# Substitutions in an antibody against a KOW domain protein

A tyrosine sits on a loop of the target, just past two neighbouring aspartates and a valine. A second loop brings a proline, a phenylalanine and another aspartate to the same site. The target is a KOW domain-containing protein from unclassified Autographiviridae, and the binder is an antibody Fv.

Target sequence: MATLKPLVKFKQGDIVTLKAAKGPFDAGTQGSVVDIAFDGTVLSYTVRVPDDVYGNADIRDTKEADIELVPGQAARN

Starting design: VH: EVKLLESGPGLVQPSQTLSLTCTVSGFSLTSYRVSWVRQPPGKGLEWIAAITSLGIKYYNSALKSRLSINRDTSKSQVFLKMNSLQTEDTAIYFCTRGTTASPMLYWGPGTMVTVSS VL: DIQMTQSPPSLSASLGDKVTITCQASQDIENYVAWYQQKPGKAPRQLIRYDNQLLLGTPSRFSGSGSGRDFSFSISNVASEDIASYYCLQEYSGNTFGAGTKLEIK

Here is the predicted structure of the unmutated complex.
């Protein structure tokens, strides 16, 4: 039985911001969605953020409620 | 080059207010978190407070009623105040800057604060 | 507040030994643990960031492992320059250091 893919709020390439701190990442941290995973129950995102020491770092296991689109991205087409 | 330098009074009396300044260079306070960590002589590290790039403030809950963290971004300074000092507040006080993925990566040399009558 | 119970408080090792330091969190903190080294009279230096990743410049003989509540930090092939105190740090909610482990070479 195939699991139906859920309707996702964000897509790969979206620029998002953290609504609250998650681990070492402060609220307001901005990055791009680079992966969307669904295990049949849980939808999660990987958000890649710039880091001045490491080039980038990934925020794993991000939920839709943890993030929002960066203001002004909705104006792109 | 990223640099942080703590400055403070050195010797203070019990019940007084501690005022510490962290002067930074090589980065903007609007881009990075700065935290304060203290270490009593011969003892371990204790995180005290932080101010994020957006100005959001966090405090160690055990100390929160006595603490205030502030900054002046135009002067590249972060300030820590601690009221009602006791001898147990004797410590080296460090300020430290994070990066996006590591909250405490660059450290100042620390400043010694002795609380004694 | 999340507590980090670090053990042992001190270690004595011979050159070339493998040593292991543990930290236990008071709750599940996923993999948000960092490890710091502090040599006498110096500011702390971060060795390992969250997800057990070595920082650039950390020798490969250092390692971290664990997730959830139980975390370990190991030094293989202990060298004289490893004489220091070591601290775990939880980064899940706020920041809490463990009490530290002093490593001496006998």
């Amino acid at each position: 039985m195939a699991t139906l893919k859920p309707l996702v709020k964000f897509k790969q390439g979206d620029i998002v911001t953290l609504k609250a701190a998650k681990g070492p990442f402060d609220a307001g941290t901005q990055g791009s969605v680079v992966d969307i995973a669904f295990d049949g129950t849980v939808l999660s995102y990987t958000v890649r953020v710039p880091d001045d020491v490491y080039g980038n770092a990934d925020i794993r296991d991000t939920k839709e409620a943890d993030i929002e689109l960066v203001p002004g991205q909705a104006a792109r087409n | 080059e990223v640099k942080l330098l703590e400055s403070g009074p050195g010797l203070v009396q019990p019940s007084q207010t501690l005022s510490l300044t962290c002067t930074v260079s090589g980065f903007s306070l609007t881009s990075y978190r700065v935290s304060w960590v203290r270490q009593p002589p011969g003892k371990g590290l204790e995180w005290i407070a932080a101010i994020t790039s957006l100005g959001i403030k966090y405090y160690n809950s055990a100390l929160k009623s006595r603490l205030s963290i502030n900054r002046d971004t135009s002067k590249s300074q972060v300030f820590l105040k601690m009221n009602s000092l006791q001898t147990e507040d004797t410590a080296i006080y460090f300020c430290t800057r994070g990066t996006t993925a590591s909250p405490m990566l660059y450290w100042g040399p620390g400043t010694m604060v002795t609380v004694s009558s | 507040d999340i507590q980090m119970t670090q053990s042992p408080p001190s270690l004595s090792a011979s050159l070339g030994d493998k040593v292991t330091i543990t930290c236990q969190a008071s709750q599940d903190i996923e993999n948000y643990v960092a490890w710091y080294q502090q040599k006498p009279g110096k500011a702390p230096r971060q060795l390992i960031r969250y997800d057990n990743q070595l920082l650039l410049g950390t020798p490969s003989r250092f390692s971290g492992s664990g997730s959830g509540r139980d975390f370990s930090f190991s030094i293989s092939n202990v060298a004289s320059e490893d004489i220091a105190s070591y601290y775990c740090l939880q980064e899940y909610s706020g920041n809490t250091f463990g009490a530290g482990t002093k490593l001496e070479i006998k």

Binder residues are marked HC (heavy chain) or LC (light chain), and unmarked residues belong to the target. Numbering is sequential along each chain. All structures and outcomes are computed rather than measured, so read every binding effect as a prediction.

## HC L54P + LC Y32L

Q: Could HC L54P + LC Y32L boost affinity for the target?

A: No, predicted binding falls sharply. HC L54 originally grazes A27 and G28, while LC Y32 rests against G23 and P24. The variant has no reliable modelled placement, so its contacts cannot explain the loss. The starting design stays.

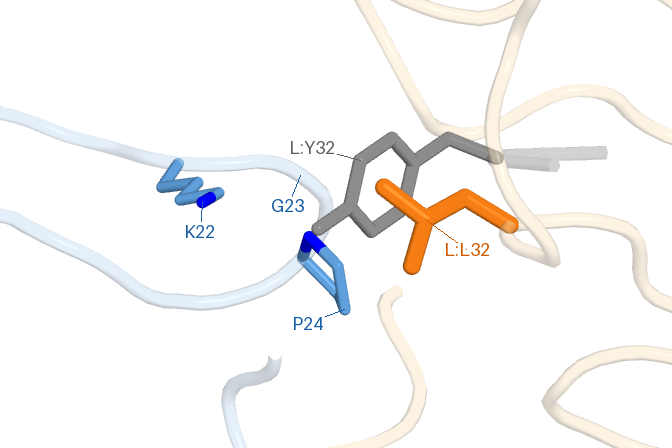
LC Y32L is shown with the old side chain in gray, the new one in orange, and target K22, G23 and P24 in blue. Only one of the repeated predictions is pictured each time, with dashes for its possible hydrogen bonds; the text counts only contacts that most of the models share.

## LC Y32D + LC L55W

Q: Give a verdict on LC Y32D + LC L55W: tighter, looser or the same?

A: About the same, as predicted by the models, and neither is kept. LC D32 only brushes G23 and P24, and LC W55 gives up the leucine's packing against Y54. A new hydrogen bond from LC Q46 to Y54 may compensate.

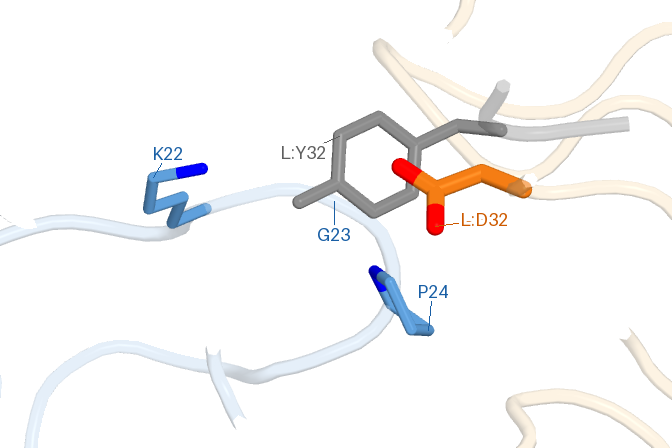
LC Y32D is shown beside target K22, G23 and P24.

## LC R49Y

Q: The LC R49Y variant and the best design so far bind about equally. True or false?

A: True, in the prediction. Either side chain at this framework position lies against Y54. HC S102 gains packing there, while LC Y50 loses its contacts with P24, F25 and D58. The arginine stays.

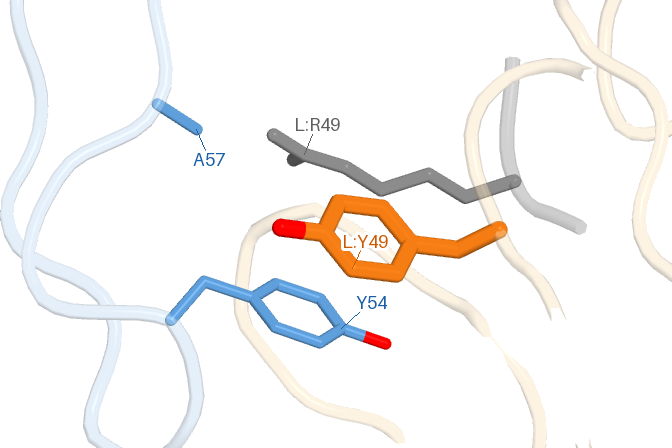
LC R49Y is shown with target Y54 and A57.

## LC N52Y + LC Y92S

Q: Could LC N52Y + LC Y92S strengthen binding?

A: Yes, predicted binding improves, and both are carried forward. LC position 52 has no lasting target contact before or after, and LC position 92 only skims G23 either way. The contacts do not explain the gain.

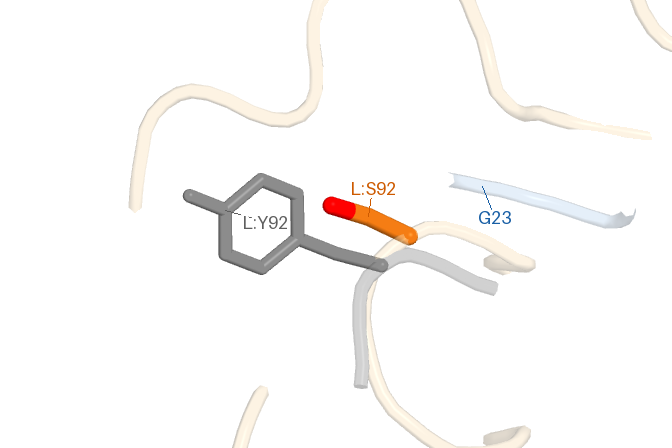
LC Y92S is shown near target G23.

## HC T52K + HC R97Y

Q: Is binding tighter, looser or the same with HC T52K + HC R97Y?

A: Much looser in the prediction, so both are dropped. HC K52 forms a salt bridge with D26, where threonine simply packs. However, HC Y97 loses the arginine's salt bridge to D52, and HC T100 lets go of V49 and P50. The new charge pair apparently cannot cover these losses.

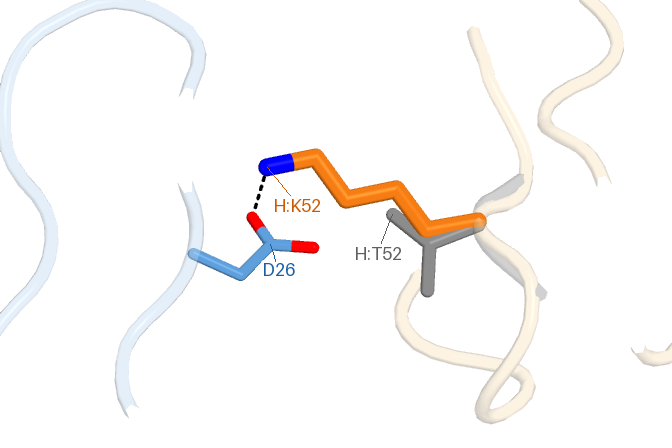
HC T52K is shown at target D26, with the old binder overlaid on the new pose.

## LC Q53K + LC L55V

Q: LC Q53K + LC L55V leaves binding about level. True or false?

A: False; the variant is predicted to bind better, and both are kept. LC K53 gives up the glutamine's packing against Y54. LC V55 lightly touches that ring, which the leucine by now no longer holds. HC A101 gains packing against Y54 and HC S102 a hydrogen bond to it, so the benefit may come indirectly through CDR-H3.

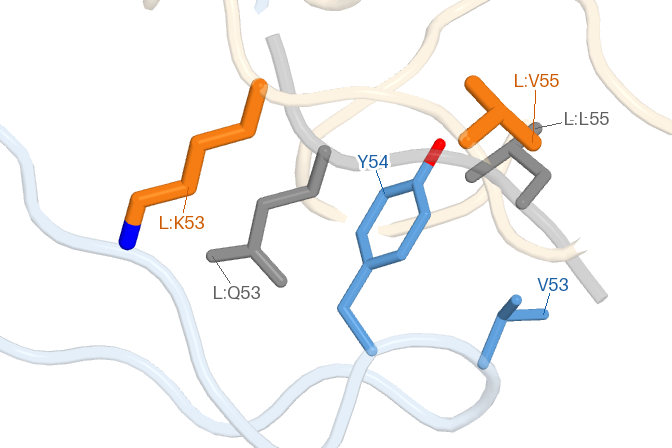
LC Q53K and LC L55V are shown with target V53 and Y54.

## HC Y32H

Q: Could HC Y32H raise affinity?

A: Yes, computed binding improves, and the histidine is kept. This CDR-H1 position still lies against D52 but loses its hydrogen bond. A smaller ring may fit better beside the aspartate, though the contacts alone do not account for the gain.

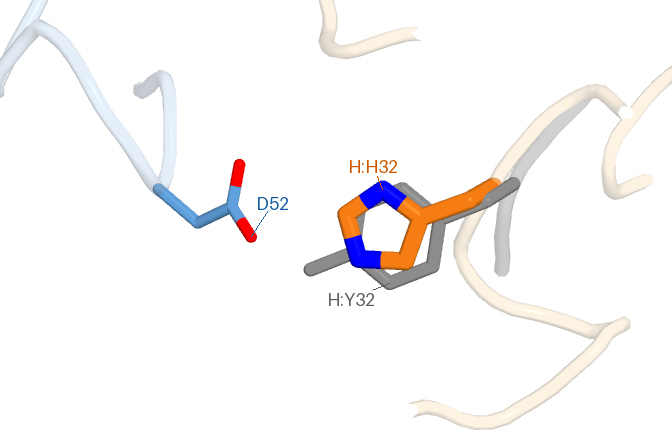
HC Y32H is shown beside target D52.

## HC A101M

Q: What is the verdict on HC A101M: tighter, looser or the same?

A: Far looser, by prediction, so alanine stays. Methionine keeps the contacts with F25, Y54 and D51 and also reaches A57. Yet HC S102 loses its packing against Y54, and LC Y50 its hydrogen bond to the D58 backbone. The longer side chain probably crowds its neighbours.

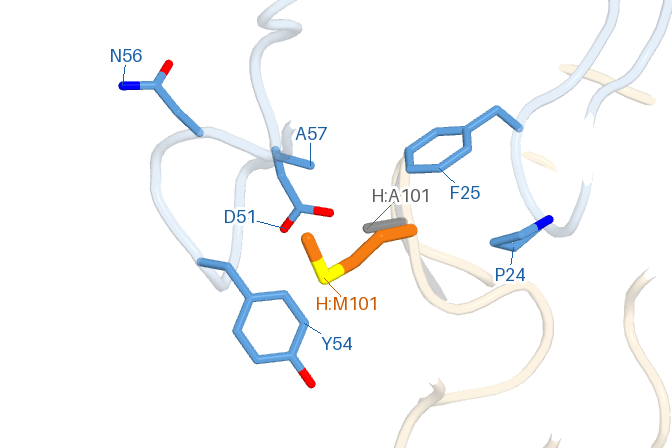
HC A101M is shown among target P24, F25, D51, Y54, N56 and A57.

## HC L105F

Q: The HC L105F variant binds about as well as the best design so far. True or false?

A: True, the predictions are similar, and leucine stays. Both hydrophobic side chains cover V53. The ring adds no new partner, while HC H32 slips from D52 and HC P103 from P24.

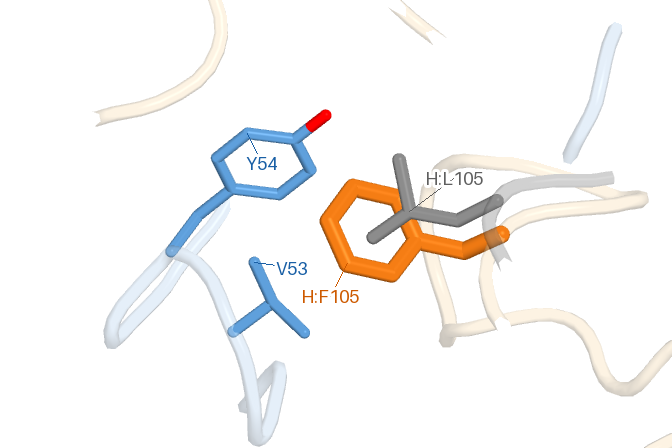
HC L105F is shown with target V53 and Y54.

## HC H32Y + HC S102N

Q: Could HC H32Y + HC S102N improve binding?

A: No, predicted binding drops steeply, and neither is kept. HC Y32 regains its hydrogen bond to D52, but HC N102 loses the serine's hydrogen bond and packing with Y54. Restoring tyrosine undoes an earlier gain, and the weaker hold on Y54 plausibly adds to the cost.

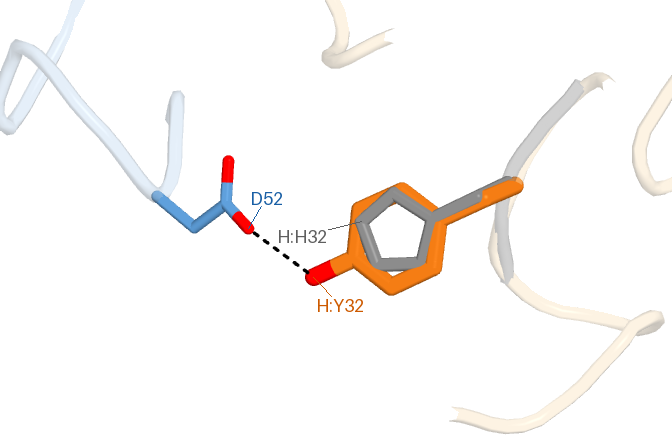
HC H32Y is shown next to target D52.

## HC L54V + HC R97T

Q: Tighter, looser or the same with HC L54V + HC R97T?

A: Much looser, as computed, and both are discarded. HC V54 loses only a faint touch on A27 and G28, whereas HC T97 loses the salt bridge to D52. HC H32 and HC T100 also shed contacts with that loop. The missing positive charge is the likelier cause.

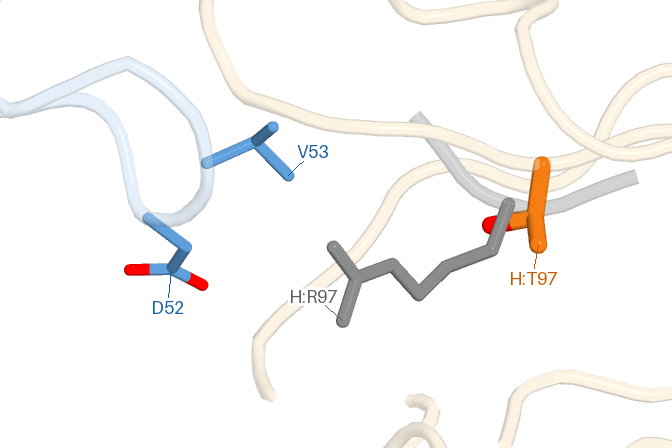
HC R97T is shown with target D52 and V53.

## HC R33Y + HC T100H

Q: HC R33Y + HC T100H makes little difference to binding. True or false?

A: False; modelled binding is far worse, and neither is kept. HC Y33 cannot replace the arginine's salt bridge to D26. HC H100 still meets F25 and V49 but loses the threonine's packing against D51 and hydrogen bond to the P50 backbone. Either substitution could be responsible.

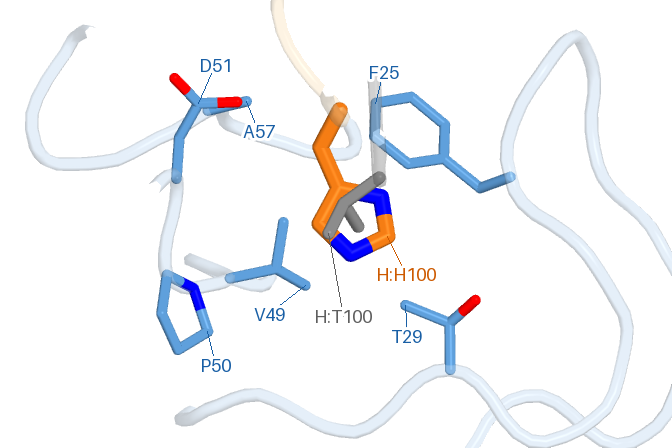
HC T100H is shown among target F25, T29, V49, P50, D51 and A57.

## HC T99N + LC R49W

Q: Could HC T99N + LC R49W boost affinity?

A: No, a large loss is expected, so both are dropped. HC N99 keeps a hydrogen bond to D51 but leaves V53, perhaps for lack of threonine's methyl group. LC W49 covers A57 as well as Y54. Nearby, the HC R97 salt bridge and the backbone hydrogen bond from HC A101 to D51 disappear, suggesting a disturbed CDR-H3.

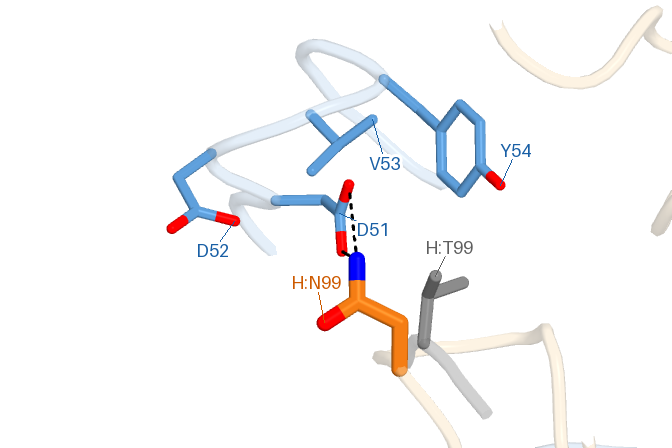
HC T99N is shown along target D51, D52, V53 and Y54.

## HC Y106F

Q: Give a verdict on HC Y106F: tighter, looser or the same?

A: About the same in the prediction, and tyrosine stays. Both rings rest on V53 and no other contact changes, so the hydroxyl appears to contribute little.

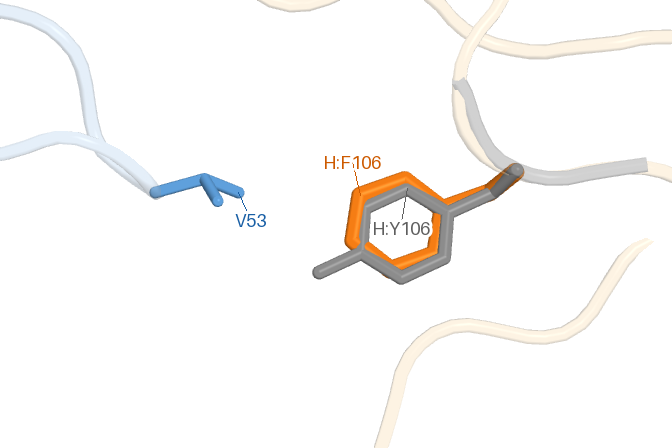
HC Y106F is shown beside target V53.

## HC R97Q + LC Y50R

Q: The HC R97Q + LC Y50R variant roughly matches the best design so far. True or false?

A: False; predicted binding is far weaker, and neither is kept. Neutral HC Q97 loses the salt bridge to D52. LC R50 still lies against P24 and F25 but lacks the tyrosine's hydrogen bond to the D58 backbone. The result again fits a need for positive charge opposite D52.

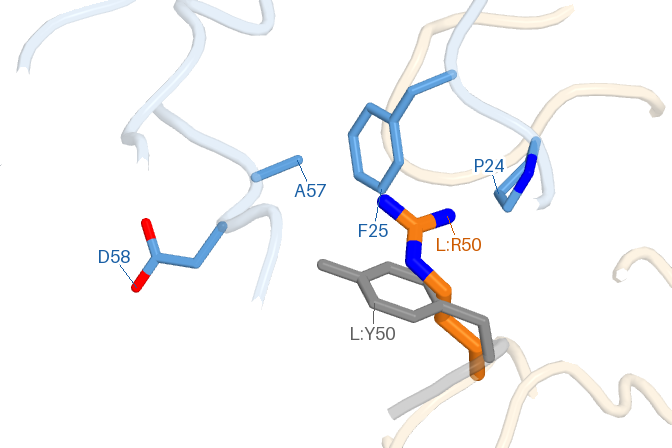
LC Y50R is shown with target P24, F25, A57 and D58.

## HC L54P + LC E91H

Q: Could HC L54P + LC E91H tighten binding?

A: No, computed binding weakens greatly, and both are dropped. HC P54 loses the light contact with A27 and G28, while LC H91 meets P24 as the glutamate does. HC A101 comes off F25 and HC P103 off P24. Proline may distort CDR-H2, since both variants containing it fare badly, but it is never tried alone.

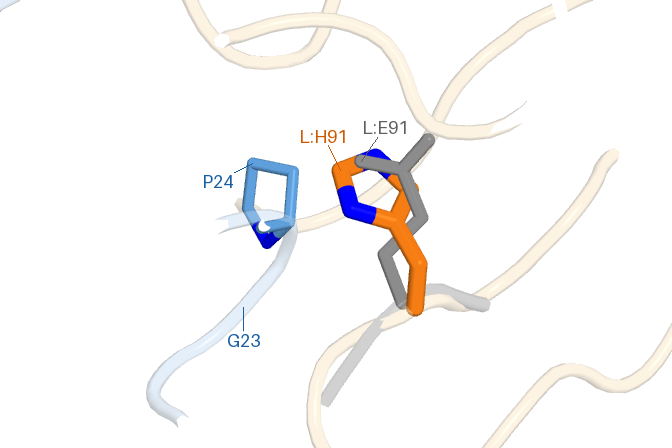
LC E91H is shown near target G23 and P24.

## HC A101R + HC Y106T

Q: Is binding tighter, looser or the same with HC A101R + HC Y106T?

A: Far looser, by prediction, and neither is kept. HC R101 gains a salt bridge to D51 and hydrogen bonds to the Y54 and G55 backbone, but leaves F25. HC T106 loses the ring's contact with V53. The HC R97 salt bridge and the HC T99 hydrogen bond to D51 also vanish. As with methionine, bulk at HC position 101 may cost more than it adds.

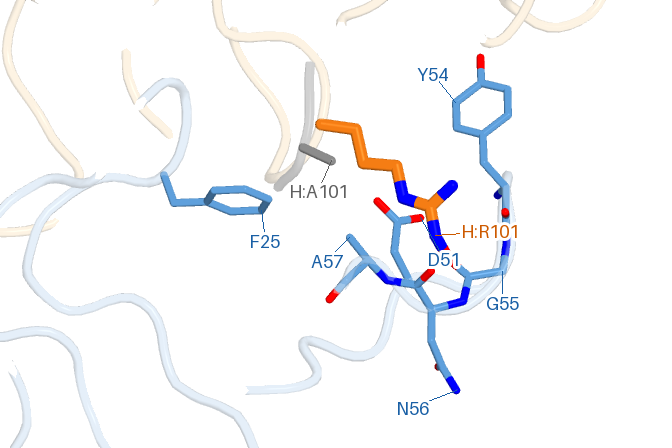
HC A101R is shown among target F25, D51, Y54, G55, N56 and A57.

## HC Y32H + LC N52Y + LC Q53K + LC L55V + LC Y92S

The overall best design carries these substitutions and is predicted to bind far better than the start.

Final design: VH: EVKLLESGPGLVQPSQTLSLTCTVSGFSLTSHRVSWVRQPPGKGLEWIAAITSLGIKYYNSALKSRLSINRDTSKSQVFLKMNSLQTEDTAIYFCTRGTTASPMLYWGPGTMVTVSS VL: DIQMTQSPPSLSASLGDKVTITCQASQDIENYVAWYQQKPGKAPRQLIRYDYKLVLGTPSRFSGSGSGRDFSFSISNVASEDIASYYCLQESSGNTFGAGTKLEIK

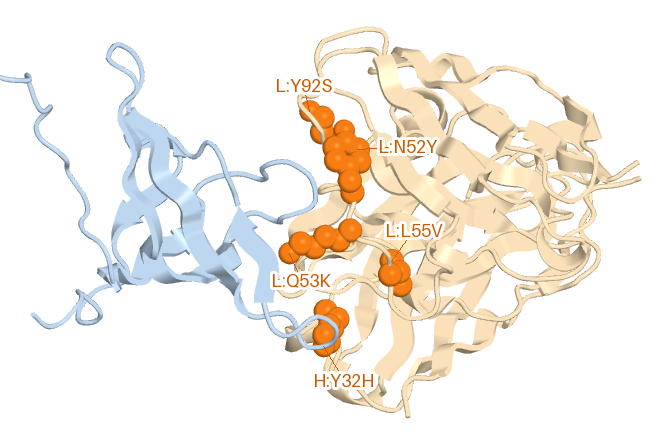
The final complex is shown with the target in pale blue, the binder in pale orange and the substituted side chains as orange spheres.

## What this target wants from a binder

The predictions favor positive charge facing the target's aspartates: HC R97 at D52 and, on thinner evidence, HC R33 at D26. Every variant seen to lose either salt bridge fares far worse, although each carries two substitutions. Beside D52, HC position 32 does better as histidine than as tyrosine.

They also favor compact residues through the middle of CDR-H3. HC T99, HC T100, HC A101 and HC S102 together supply hydrogen bonds to P50, D51 and Y54 while fitting against F25, V49 and V53. Hydrophobic side chains at HC positions 105 and 106 cover V53, and phenylalanine is tolerated at either.

On the light chain, LC Y50 covers P24 and F25 and bonds to the D58 backbone. The predicted gains on this chain come from the pairs LC N52Y + LC Y92S and LC Q53K + LC L55V, which themselves make little contact with the target.

The predictions argue against long side chains at HC position 101, removal of HC R97 and, less certainly, proline at HC position 54. An added contact, even a salt bridge, appears to be a poor trade when it loosens the hold of CDR-H3 on the loop from D51 to Y54.